Student: The target is a SnoaL-like domain-containing protein, with this sequence: MTTAVDRFRAAVDRRDLDALDDLFTEDIRLYSPVKFTPFEGRPMVLGLFGVLLRTFEDFRYVGEFAGASQTTADGTEAPSAVLLFRATVGGREIHGIDLLHLDDDGRIKEFTVMVRPASAVQALGEAVLAGLVADGLAPAP

The starting minibinder is: SDADAARRRKTRRTIRKSRRLIRRTRRALRNPRLSEKKRKQLRAIIFFLETMIRIVQDNDYPDDALMFFIWYDVLKDIFRRLV

Computed backbone of the complex, before any changes:
Amino acid sequence: MTTAVDRFRAAVDRRDLDALDDLFTEDIRLYSPVKFTPFEGRPMVLGLFGVLLRTFEDFRYVGEFAGASQTTADGTEAPSAVLLFRATVGGREIHGIDLLHLDDDGRIKEFTVMVRPASAVQALGEAVLAGLVADGLAPAP
Amino acid sequence: SDADAARRRKTRRTIRKSRRLIRRTRRALRNPRLSEKKRKQLRAIIFFLETMIRIVQDNDYPDDALMFFIWYDVLKDIFRRLV
């Protein structure tokens, strides 16, 4: 079943954050290429997507694989997909992979991003943090 | 190893610097004339500093520490521009 992945790709293509919010579990984890410990929770991950979608230039998916694989958090076998992407950040070409793990309801519970080359990863990490602060992204007191 | 020890020393120093920056940022937040946008941005600086402190205290992954060093510099620069 590819409907969750198809919905995700459509939401990214349209830059539709409301659609993405509907696709994420409340406790979604995003495993970023810039640090080992993930970003956690739907509000944080949605805010991160808002920054990412405006940070990547010429973003496009160039391949897709579907199957099953172990989650990062606890090793549970889950339906999963790998989406290959290309983009530019700060004049640097990026080759990337999005690994999605789905829950039983077809929502995304883990989102793992892998990026090359190393210099692009550093540039991405700096731009993402600046964007999160610019948006004032923090939990309510 | 020597590299690990040096990284851990820099992490402790960066935590101290981050705690000072948090205090400065909290002091800046006491200004009643701040726009709501600036207020949210200053709160985000505190949140990300506290988040990275917690991460590097709870775990010893080299790449979390390395990103913390970069993030501290980014957040300090943003603070200086806002204040």

Every structure and binding outcome here is a computational prediction, not an assay result.

The first design changes the binder's phenylalanine 47 to proline and asparagine 59 to histidine. What happens?

Tutor: Phe47, in helix 2, lies against the target's Met44, Ala138 and Pro139, while Asn59, in a loop, grazes target Thr37. Predicted binding is far weaker, so both mutations are dropped. No reliable bound arrangement emerges. Proline removes the aromatic ring and probably disrupts the helix, though the histidine may also contribute.

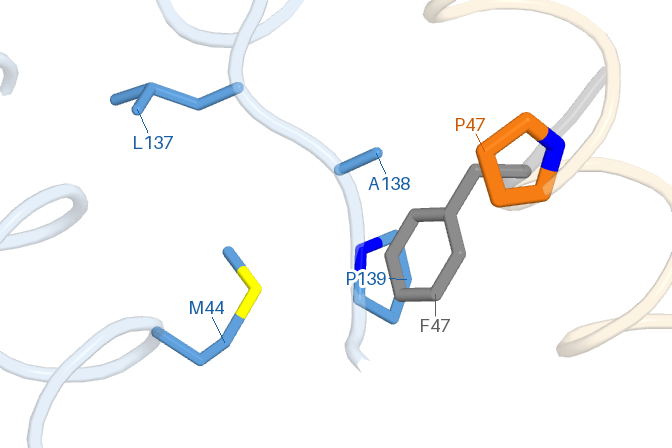
Phenylalanine 47 to proline, with the old side chain gray, the new one orange, and target Met44, Leu137, Ala138 and Pro139 blue. Dashes in these pictures mark polar contacts in a single prediction; the description keeps to bonds found in a majority of the models.

Student: What about valine 74 to tyrosine?

Tutor: Val74, in helix 3, rests on target Glu126 and Leu129. Predicted affinity is lower, and valine stays. Tyrosine keeps those contacts and hydrogen-bonds to Glu126, but binder Ile70 loses target Gln122 and Glu126, and binder Ala44 loses target Val133. The large ring may disturb the surrounding fit.

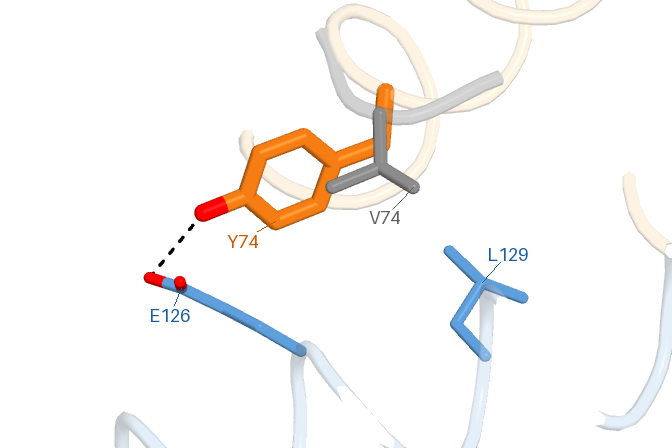
Valine 74 to tyrosine, beside target Glu126 and Leu129.

Student: And aspartate 64 to tryptophan with methionine 67 to isoleucine?

Tutor: Both sit in helix 3. Asp64 hydrogen-bonds to the target backbone at Phe36 and Thr37 and to the Thr37 side chain, while Met67 contacts target Val34 and Lys35. This design is far inferior by the score and is discarded. It cannot be placed confidently on the target. Tryptophan cannot accept hydrogen bonds as aspartate does, a plausible cause, although the mutations are not separated.

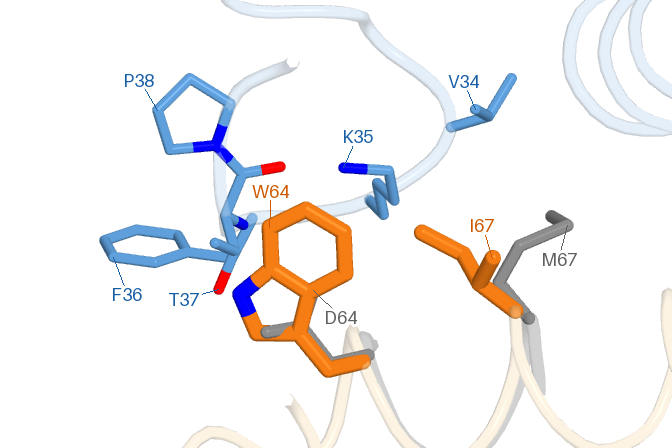
Aspartate 64 to tryptophan and methionine 67 to isoleucine, laid onto the earlier pose beside target Val34 through Pro38.

Student: How do lysine 40 to asparagine and alanine 44 to histidine fare together?

Tutor: In helix 2, Lys40 skims target Gly136, and Ala44 nestles against target Val133 and Gly136. Predicted affinity is much lower, so the start remains the best design so far. The model finds no dependable placement. Histidine may be too large for alanine's space, but losing lysine could matter too.

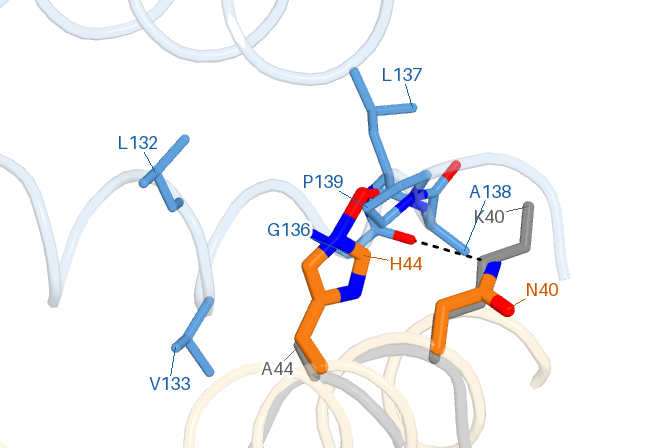
Alanine 44 to histidine and lysine 40 to asparagine, near target Val133, Gly136 and Leu137.

Student: What does methionine 67 to phenylalanine do?

Tutor: Met67 lies along target Val34 and Lys35. With the mutation, predicted binding is weaker, so it is not kept. The ring touches the same residues, and binder Arg43 gains target Pro141, but binder Trp71 loses its hydrogen bond to the backbone of target Gly125. The rings at 67 and 71, a helical turn apart, may crowd each other.

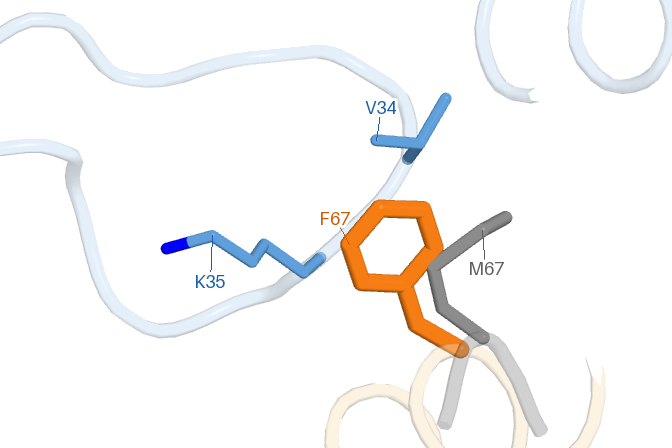
Methionine 67 to phenylalanine, beside target Val34 and Lys35.

Student: What about tyrosine 61 to histidine with phenylalanine 69 to isoleucine?

Tutor: Tyr61, in the loop, leans on target Phe36; Phe69, in helix 3, has no consistent target contact. Predicted affinity is higher, making this the best design so far. His61 still meets Phe36, and Ile69 also lacks a lasting contact. Binder Ile45 gains target Val133, while binder Ile70 loses target Gln122 and binder Trp71 loses its bond to target Gly125. These contacts neither explain the gain nor show which mutation supplies it.

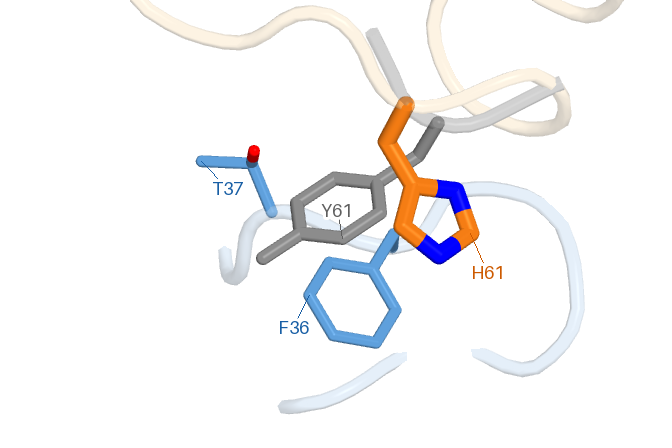
Tyrosine 61 to histidine, beside target Phe36.

Student: With both carried forward, how does valine 74 to leucine do?

Tutor: Here Val74 touches target Leu129. Predicted binding is about the same, so valine stays. Leucine also reaches target Glu126, but binder Ala44 loses target Val133, perhaps an even trade.

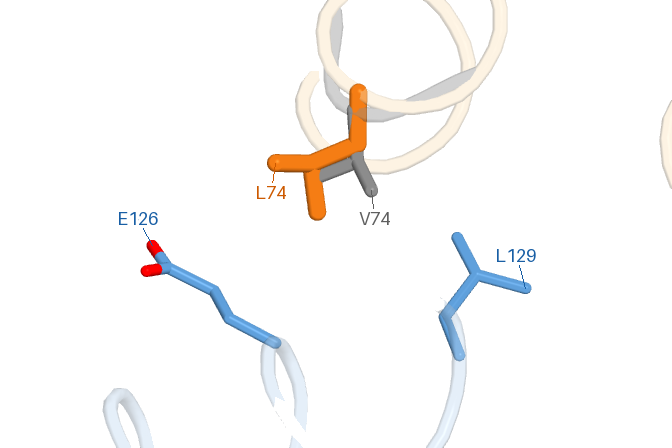
Valine 74 to leucine, beside target Glu126 and Leu129.

Student: And methionine 67 to tyrosine?

Tutor: Met67 still meets target Val34 and Lys35. The design is roughly level by the score, and methionine is retained. Tyrosine covers the same residues, apparently adding little in this setting.

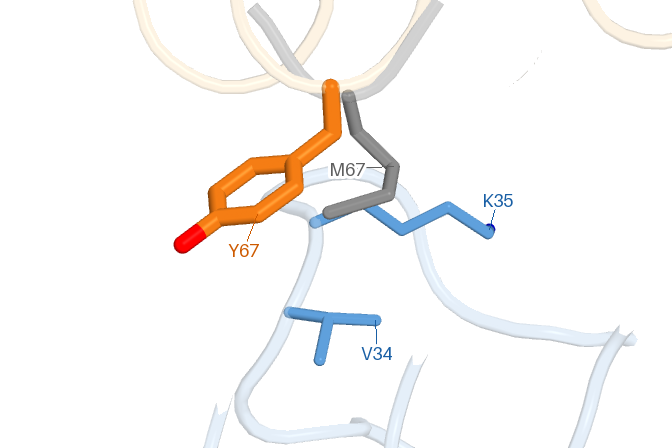
Methionine 67 to tyrosine, beside target Val34 and Lys35.

Student: What happens with isoleucine 55 to tyrosine?

Tutor: Ile55, in helix 2, sits against target Thr37. Predicted binding is much weaker, so isoleucine stays. Tyrosine keeps that contact and adds target Lys35, so the contacts alone do not explain the drop. Its bulk may fit poorly beside this target loop.

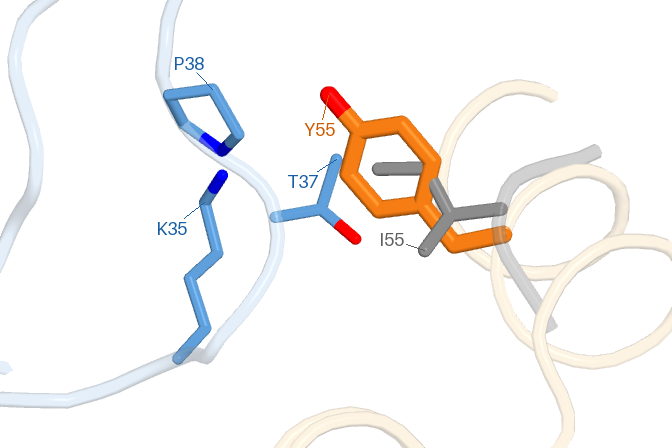
Isoleucine 55 to tyrosine, near target Lys35, Thr37 and Pro38.

Student: How about phenylalanine 47 to tyrosine with leucine 75 to phenylalanine?

Tutor: Phe47 contacts target Met44, Ala138 and Pro139, and Leu75, in helix 3, contacts target Leu129. Predicted affinity is far lower, and neither mutation is kept. Both new residues retain those partners, and Phe75 adds target Val133. However, binder Phe48 loses target Leu129 and Val133 while gaining Leu137. Added bulk may displace Phe48 from its hydrophobic patch, though neither mutation can be blamed alone.

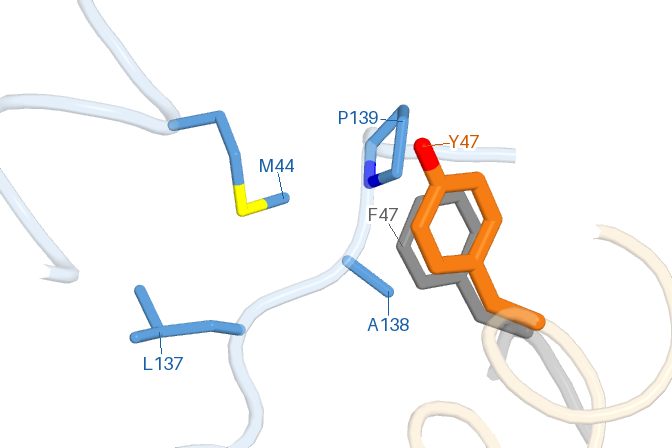
Phenylalanine 47 to tyrosine, near target Met44, Leu137, Ala138 and Pro139.

Student: What does tryptophan 71 to serine do?

Tutor: Trp71, in helix 3, lies against target Phe39 and Leu129. Predicted binding is stronger, and this becomes the best design so far. Serine only brushes Leu129, but binder Met67 now reaches target Gly125, and binder Ile70 regains target Gln122. Removing the large ring may let the helix settle more comfortably against the target.

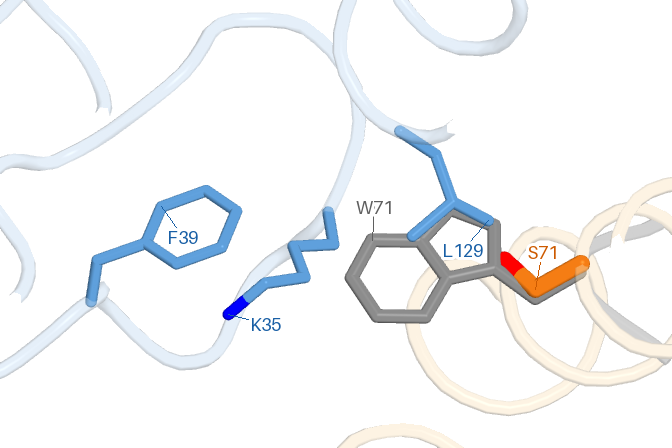
Tryptophan 71 to serine, near target Lys35, Phe39 and Leu129.

Student: Keeping Ser71, what about phenylalanine 48 to glutamate with histidine 61 to methionine?

Tutor: Phe48, in helix 2, sits among target Met44, Leu129, Leu132 and Val133, and His61 touches target Phe36. The result is inferior by the score and is set aside. Glu48 retains only Leu129, while Met61 keeps Phe36. Binder Ala44 and Ile70 also lose target Val133 and Gln122, respectively. A charge in that greasy patch is probably costly, but methionine's share is unknown.

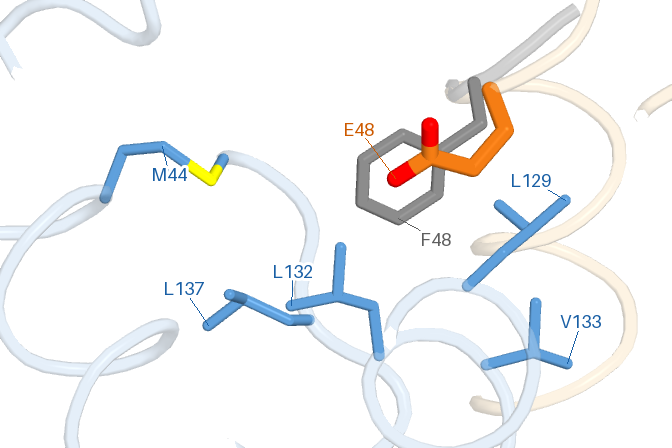
Phenylalanine 48 to glutamate, among target Met44, Leu129, Leu132 and Val133.

Student: And histidine 61 to aspartate?

Tutor: His61 rests on target Phe36. Predicted affinity is far lower with aspartate, so histidine stays. Asp61 still touches Phe36, but binder Asn59 loses a hydrogen bond to target Thr37, and binder Phe48 loses target Met44. Another negative charge near the binder's Asp60, Asp63 and Asp64 may distort the loop.

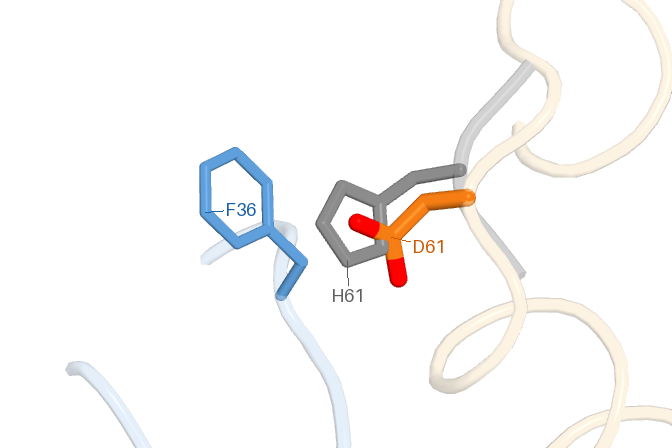
Histidine 61 to aspartate, beside target Phe36.

Student: How does aspartate 63 to alanine fare?

Tutor: Asp63, early in helix 3, makes only glancing contact with target Val34, Lys35 and Phe36. Predicted binding is far weaker, and aspartate is retained. Alanine has no persistent target contact. Binder Ile55 loses its contact with target Thr37, binder Asn59 loses its hydrogen bond there, and binder Phe48 loses target Met44. Aspartate often stabilizes the start of a helix, so it may hold this region in shape.

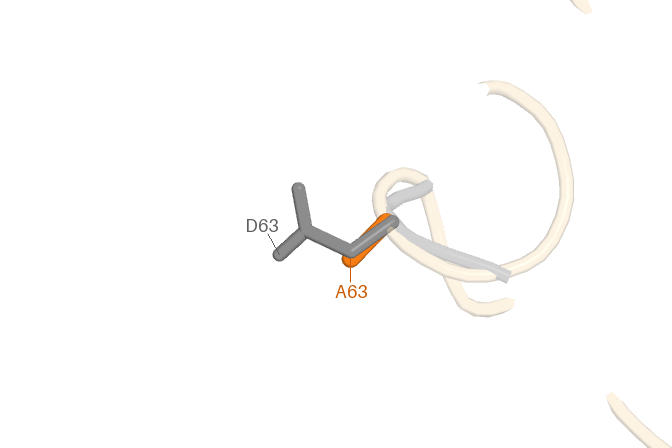
Aspartate 63 to alanine, with the old binder laid onto the new pose and no target residue close enough to draw.

Student: What about methionine 67 to tyrosine on the best design so far?

Tutor: Met67 now touches target Val34, Lys35 and Gly125. This design is superior by the score, so tyrosine is carried forward. It contacts Val34 and Lys35, just as when the same mutation made no clear difference. The two backgrounds differ only at position 71, suggesting that serine leaves room for the ring to sit well where tryptophan does not.

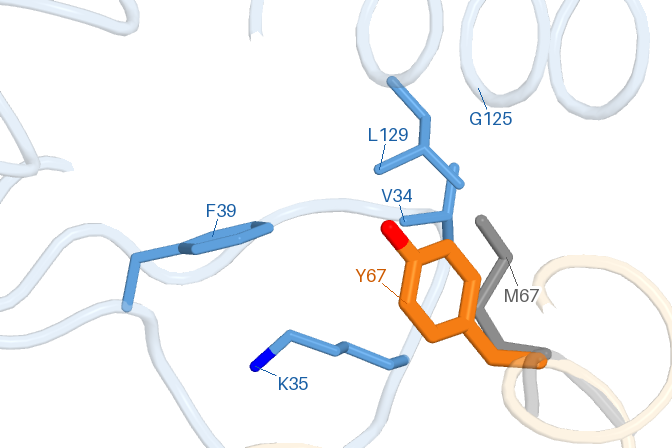
Methionine 67 to tyrosine, near target Val34, Lys35, Phe39, Gly125 and Leu129.

Student: And histidine 61 to asparagine?

Tutor: His61 still lies against target Phe36. Predicted affinity is essentially unchanged, so histidine stays. Asparagine keeps the contact, suggesting that a ring is unnecessary here and that the similarly sized aspartate suffers from its charge.

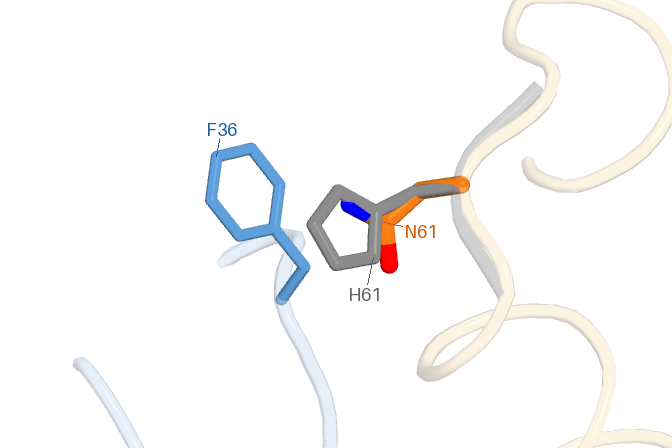
Histidine 61 to asparagine, beside target Phe36.

Student: Which design is best overall?

Tutor: The one combining tyrosine 61 to histidine, methionine 67 to tyrosine, phenylalanine 69 to isoleucine and tryptophan 71 to serine. Its predicted binding is far stronger than the start's, and its interface is modelled with confidence.

Its sequence is: SDADAARRRKTRRTIRKSRRLIRRTRRALRNPRLSEKKRKQLRAIIFFLETMIRIVQDNDHPDDALYFIISYDVLKDIFRRLV

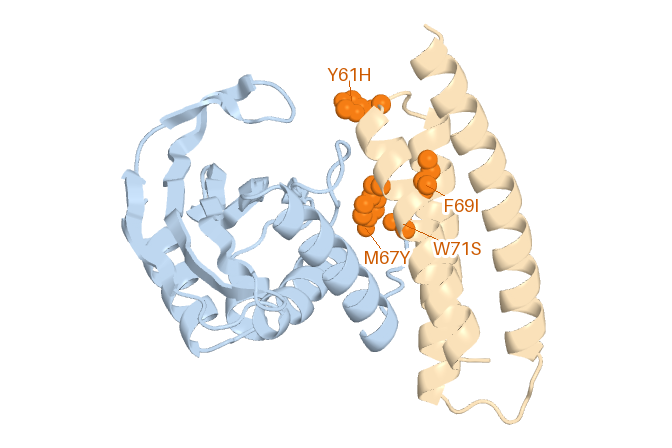
The final complex, with the target pale blue, the binder pale orange and side chains that differ from the start as orange spheres.

Student: What does this target want from a binder?

Tutor: The predictions favor a hydrophobic face against the target helix bearing Leu129, Leu132 and Val133. Binder Phe48 is central, supported by a small Ala44 and the aliphatic Ile45, Val74, Leu75 and Ile78. Nearby, binder Phe47 covers target Met44, Ala138 and Pro139, and binder Gln41 hydrogen-bonds to the backbone of target Ala134.

At the target loop from Val34 to Thr37, they favor hydrogen bonds from binder Asp64 and Asn59, alongside Ile55, histidine or asparagine at 61, and Asp63 as a likely structural support. Tyrosine at 67 is favored when paired with the small serine at 71.

They disfavor tyrosine at binder positions 55 and 74, aspartate at 61 and alanine at 63. Less certainly, since these mutations come in pairs, they argue against proline at 47, charge at 48, losing Asp64, and added bulk at 44 or 75.